# Reading mutations in a minibinder against a DUF309 protein

The binder covers a mostly helical surface of a DUF309 domain-containing protein from Verrucomicrobiota, where charged side chains lie among aromatic and aliphatic ones. The binder itself is an 82-residue helical miniprotein.

Target sequence: MWFFGQETLGCQKPDIHTKILTVSHKTGWINQRVAHLEGKTRDARFLGFFECFNAGEYYEAHDVLEDLWLESRNHPDANFYKALIQLAGGFVHLTMHENPKWPAAGPRLRPAHTLFSKARAYLGDYPDFHHGLDLTKTKRLIDQWCGHLEEGEFNENPLGKVETPTLQVE

Starting binder: MPESMSPEERRMLERVRAKIERMEEAARQGDPEEKREVAELRAAFDAYVRTGSEEDRRALADLLDESVDEAMLEFLAFLRRQ

Modelled complex:
Amino acid sequence: MWFFGQETLGCQKPDIHTKILTVSHKTGWINQRVAHLEGKTRDARFLGFFECFNAGEYYEAHDVLEDLWLESRNHPDANFYKALIQLAGGFVHLTMHENPKWPAAGPRLRPAHTLFSKARAYLGDYPDFHHGLDLTKTKRLIDQWCGHLEEGEFNENPLGKVETPTLQVE
Amino acid sequence: MPESMSPEERRMLERVRAKIERMEEAARQGDPEEKREVAELRAAFDAYVRTGSEEDRRALADLLDESVDEAMLEFLAFLRRQ
């Protein structure tokens, strides 16, 4: 589980006062990213997840929804958000897989499959249509991407070879 | 860990320790599964720091493998180079 985004460049190292202000600034960039989604029926960070995910901004999708999830730990939707965060995390691993821009990551296909599998399991606890999202289609997407990884025997990265997925929320 | 630990390893350990501490704080409000996962990670981290053994290195590396966190992935790469 993760408090802040991808630990992008700025791992926070504050005293108590600085830490509080830094959290506000981190939430500030998320609020700015989703500001145009405010005032709708659903939380802007939930809608923002799909906007980022559908744009291939998987790390951003992960961080935006994690911000909502961290506030929702006692909510019935906690594991629903967690599943979507894990789904985005799987695509983060596929993006990082043996990528020269991320040289420390190395092989990432098996970790991606693990996160997809966990996401799939959590979604099983929710109705087939939930908060505007078709979970039957979402689970099918997960199954397809796990299948691509398995068919390639964890030696071929399907990202960039098959059509990039989208998730539609109504 | 003994005083023979390189400055590079010390830096990476401190970043991973800081991340684990944040996960522990978040897990205080998490469900029992989250608490168990974070506790397992902490135990594996502490064991590696205490022993440096190949067994503890592998156990910690396996738990870090799922992470998307940059500090954890950097440390994972270090552990696998050993």

Every structure and effect here comes from computer prediction, and none is measured. Each mutant is built on the best design so far and compared with it.

## L to A at position 63, M to H at position 72

L63 in the binder's third helix and M72 in its fourth make no steady target contact. Can replacing them matter?

The mutant comes out ahead in the prediction, and both mutations stay. Neither new residue contacts the target, so the effect is probably indirect. The binder shifts: its D31 replaces E33 in hydrogen bonding to target Y122, and its E34 gains a salt bridge to target K82.

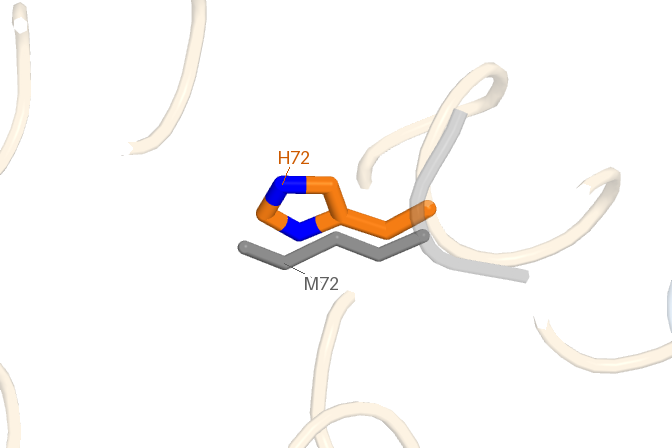
M to H at position 72, with no target residue near enough to draw; close-ups show old side chains gray, new ones orange and target residues blue. In every panel, a dashed line is a polar contact in that particular model; some don't hold up in repeat predictions, and the text doesn't count them.

## D to Y at position 31, V to H at position 68

Both sit in binder loops. D31 hydrogen bonds to target N79 and Y122, while V68 nestles against target H62, G89, V92 and H93. How do rings fare here?

They are predicted to destabilize the complex greatly. Y31 reaches target A121 and D125 but loses N79, and H68 trades target V92 and H93 for L115. Binder contacts with target R73 also disappear, suggesting that the added bulk pushes it out of place.

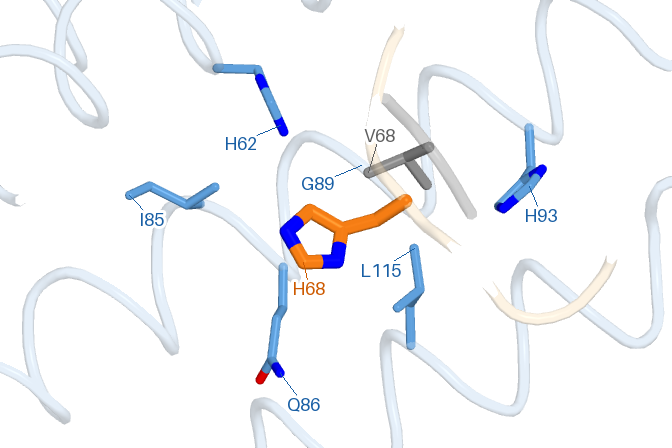
V to H at position 68, old binder overlaid on the new pose, near target H62, G89, H93 and L115.

## M to Q at position 23, E to Q at position 33

Binder M23, in the first helix, has no steady target contact, and E33, in the second, grazes target Y122. What do two glutamines do?

The prediction is essentially level, and neither is kept. Contacts stay the same, so the charge at position 33 seems dispensable.

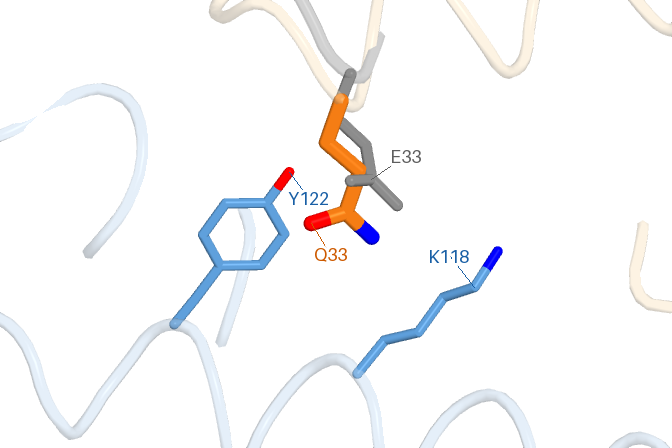
E to Q at position 33, beside target K118 and Y122.

## G to D at position 30, S to L at position 67

In the binder's loops, G30 brushes target R73, and S67 brushes target H93 and R108. Is there room for more?

This mutant falls far behind in the prediction, with no reliable placement on the target. The loops may need small residues to hold their shape, though either mutation could be responsible.

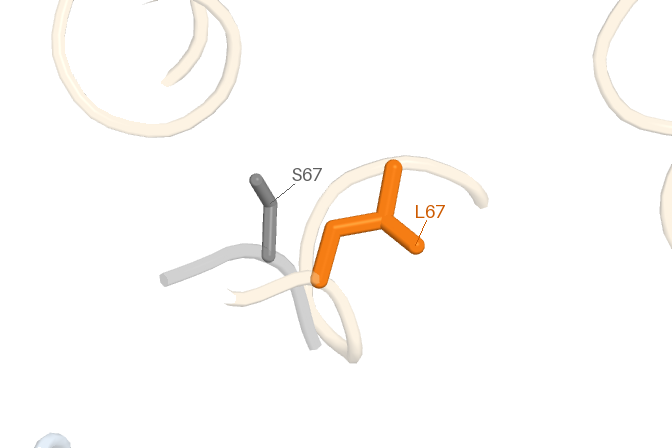
S to L at position 67, with no target residue near enough to draw.

## E to Q at position 33, A to R at position 59, F to L at position 75

Binder E33 grazes target Y122, while A59 and F75, in the last two helices, lack steady target contacts. What happens in this combination?

It is predicted to stabilize the complex, and all three mutations carry forward. Q33 lightly touches target K118 and Y122, and R59 and L75 make no steady contact. A shift lets binder D31 pack against Y122, which may explain the gain.

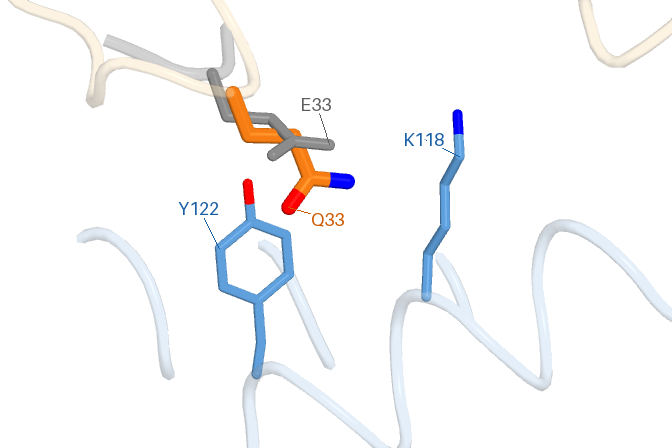
E to Q at position 33, with target K118 and Y122.

## G to L at position 30, D to R at position 31, D to W at position 65, S to E at position 67

Binder G30 and S67 touch the target only lightly. D31 bonds to target N79 and Y122, and D65, in the third helix, pairs with target R108. Do larger side chains help?

The prediction puts this mutant far behind. L30 packs against target W69 and K82, R31 pairs with target D125, and W65 meets target P111. These gains apparently cannot offset losing the N79 bond, the R108 salt bridge and contacts with target R73.

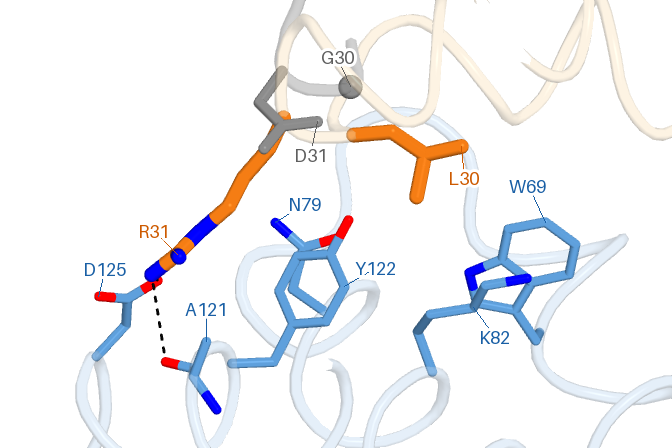
D to R at position 31 and G to L at position 30, old binder overlaid on the new pose, near target W69, K82, Y122 and D125.

## E to Y at position 37, E to R at position 66, E to Y at position 70, A to E at position 77

Binder E37, in the second helix, and loop residue E66 both form salt bridges with target K118. In the last helix, E70 lies against target F4 and A77 against target A104. Can these contacts be exchanged?

A large destabilization is predicted, and no dependable pose emerges. K118 loses both acidic partners and could repel R66, a plausible cause among several.

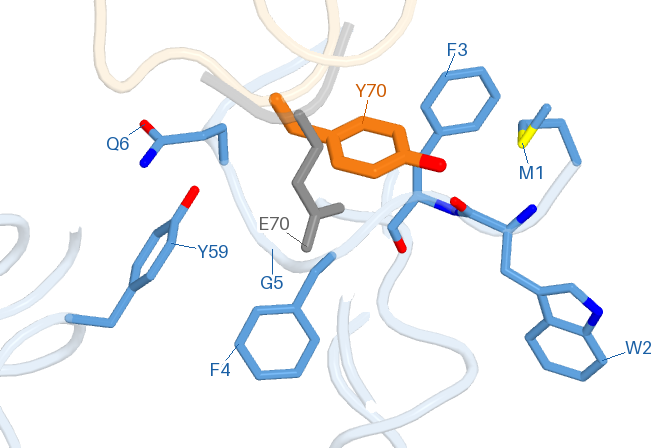
E to Y at position 70, overlaid on the earlier pose, near target W2, F4 and Y59.

## E to W at position 37, L to E at position 73

Binder E37 pairs with target K118, and L73, in the last helix, rests on target M96. What if charged and hydrophobic roles are swapped?

The mutant comes out far behind in the prediction, without a trustworthy pose. Tryptophan cannot form the salt bridge, and glutamate probably suits the greasy methionine poorly.

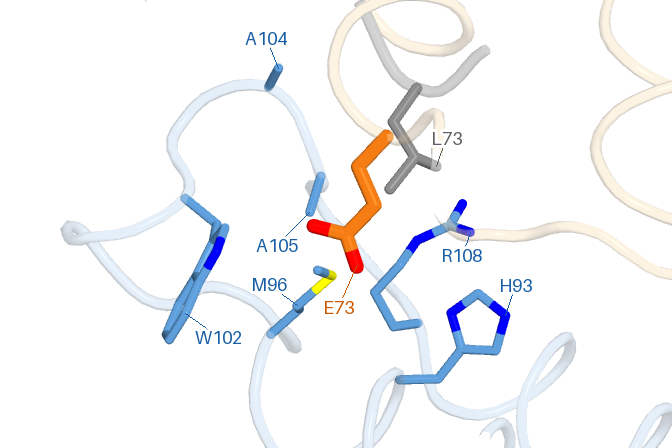
L to E at position 73, overlaid on the earlier pose, near target H93, M96 and A104.

## R to E at position 22, L to F at position 76

Binder R22, in the first helix, skims target E7, and L76, in the last, skims target R108. Do such marginal positions count?

The pair is predicted to destabilize the complex strongly. E22 has no steady contact and F76 still skims R108, so the contacts leave the drop unexplained.

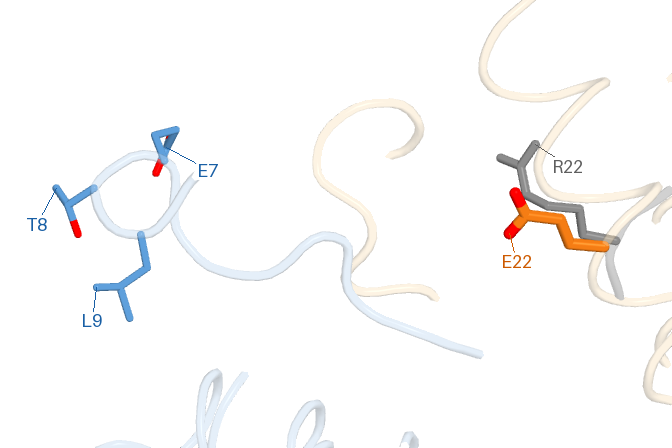
R to E at position 22, near target E7, T8 and L9.

## R to I at position 15, D to A at position 31, E to K at position 34

Binder R15 has no steady target contact, and D31 bonds to target N79 and Y122. E34, in the second helix, lies on target W69 and pairs with R73 and K82. Can the binder do without these acids?

In the prediction, the mutant lands far behind. The binder shifts, with A31 against W69 and K34 paired with the target's E66. Reversing the charge beside R73 and K82 likely contributes.

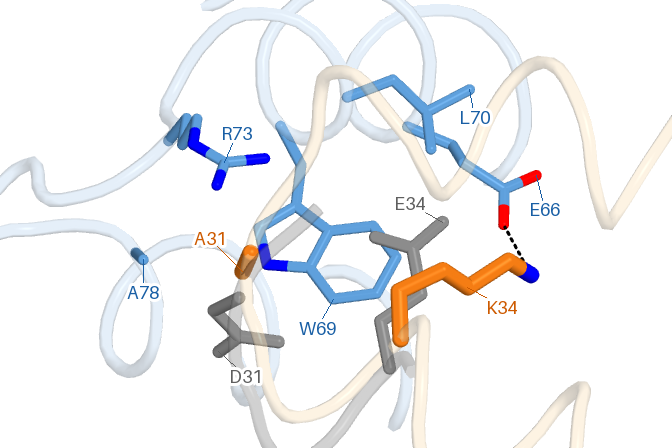
E to K at position 34 and D to A at position 31, old binder overlaid on the new pose, near target E66, W69 and R73.

## E to V at position 8, D to Y at position 31, E to D at position 37, E to Q at position 66

Binder E8 lacks steady target contacts, D31 bonds to target N79 and Y122, and E37 and E66 share target K118. How does this set compare?

It is predicted to destabilize the complex severely. Y31 leaves Y122 for target H75, A78 and N79. Q66 keeps its backbone bond to target H93, but both K118 salt bridges vanish, suggesting that length matters at 37 and charge at 66.

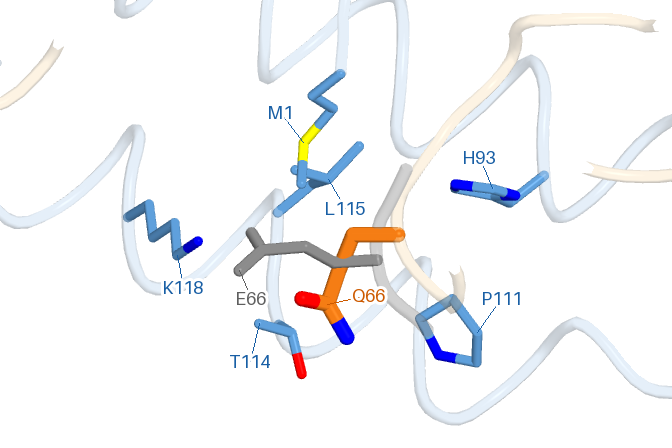
E to Q at position 66, near target H93, P111, T114 and K118.

## M to F at position 5, L to A at position 13, R to L at position 22, R to S at position 81

These lie in the binder's opening loop and its first and last helices. Only R22 touches the target, faintly, at E7. What follows from changing them?

The mutant comes out ahead in the prediction, and all four mutations are kept. None makes a steady target contact. The likely benefit is a shift that brings binder L76 and A77 against target A105 and lets binder R80 hydrogen bond to its backbone.

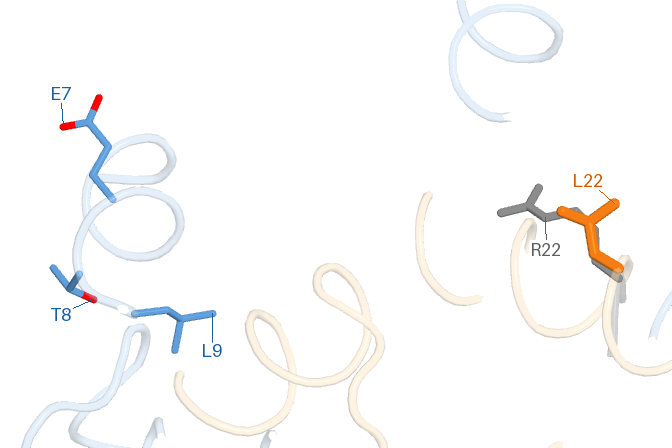
R to L at position 22, near target E7, T8 and L9.

## Q to D at position 29, D to R at position 31, E to W at position 34, E to K at position 66

Binder Q29, in the first helix, leans on target R73. D31 bonds to target N79 and Y122, E34 pairs with target R73 and K82, and E66 with target K118. Will the surface accept different charges?

The mutant trails by a wide margin in the prediction and finds no convincing pose. Removing acids that face basic target residues is a likely cause.

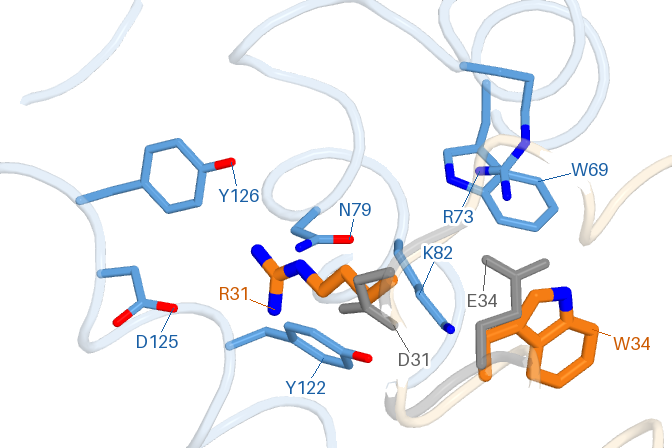
E to W at position 34 and D to R at position 31, overlaid on the earlier pose, near target W69, R73, K82 and Y122.

## D to Q at position 65, R to M at position 80

Binder D65 forms a salt bridge with target R108. R80 bonds to target A105 but sits near R108's like charge. What if both become neutral?

Predicted stability hardly changes, and neither mutation is kept. Q65 hydrogen bonds to R108, and M80 packs against A105. Lost attraction and relieved repulsion may cancel.

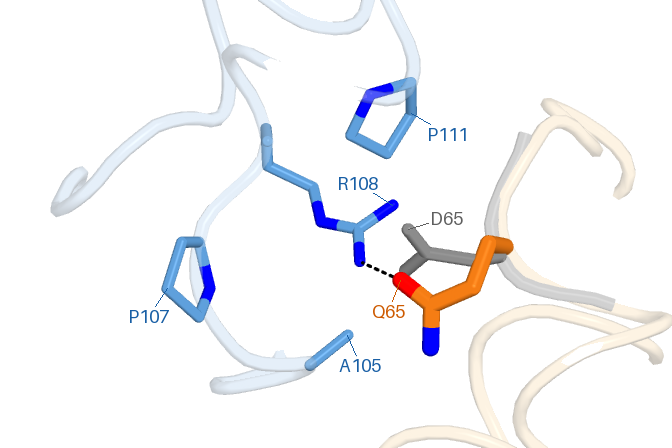
D to Q at position 65, near target A105, R108 and P111.

## E to R at position 34, E to D at position 37, L to N at position 73

Binder E34 pairs with target R73 and K82, E37 pairs with target K118, and L73 rests on target M96. Do these replacements fit?

They are predicted to destabilize the complex heavily, leaving its arrangement uncertain. R34 may repel its basic neighbours, D37 may fall short, and N73 offers less hydrophobic surface.

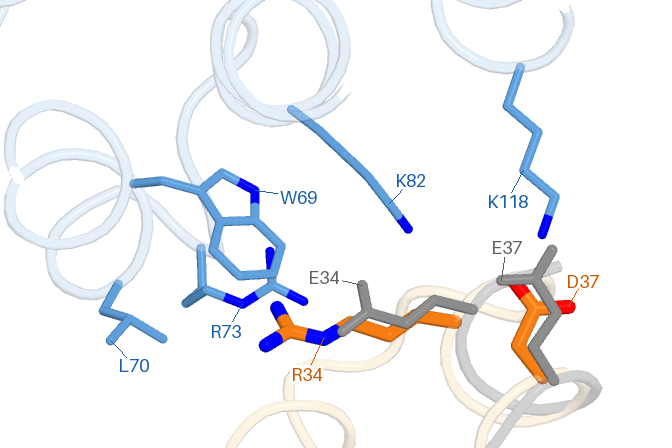
E to R at position 34 and E to D at position 37, overlaid on the earlier pose, near target R73, K82 and K118.

## The best design and what the target favors

The best design is the mutant with F5, A13, L22 and S81, which also inherits Q33, R59, A63, H72 and L75. It comes out far ahead of the start in the prediction, with a confidently modelled interface.

Final binder: MPESFSPEERRMAERVRAKIELMEEAARQGDPQEKREVAELRAAFDAYVRTGSEEDRRRLADALDESVDEAHLELLAFLRSQ

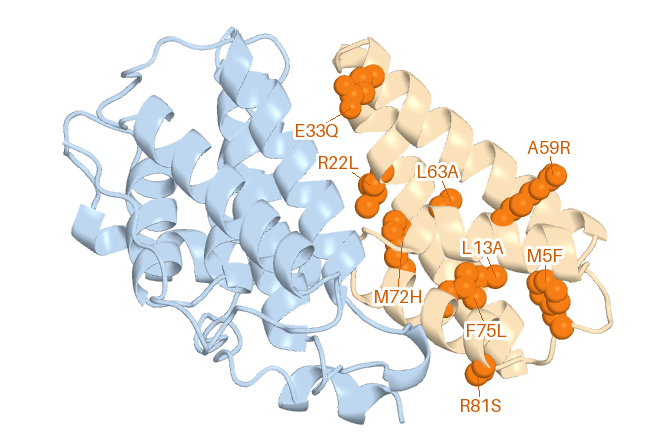
The final complex, target pale blue and binder pale orange, with side chains that differ from the start as orange spheres.

Mutations always came in groups, so advice on single positions is inference. The predictions favor glutamate at binder position 34, facing target R73 and K82, and at 37 and 66, facing target K118. They favor aspartate at 31 for target N79 and Y122. Target R108 accepts aspartate at 65, or glutamine when paired with M80.

The favored hydrophobic contacts are compact: binder V68 against target H62, G89, V92 and H93, L73 on target M96, and L76 and A77 at target A105. The predictions argue against reversing the interface acids, enlarging loop positions 30, 31, 67 and 68, or making 73 polar. Every predicted gain comes from leaving the main contacts intact and changing residues with little or no direct contact.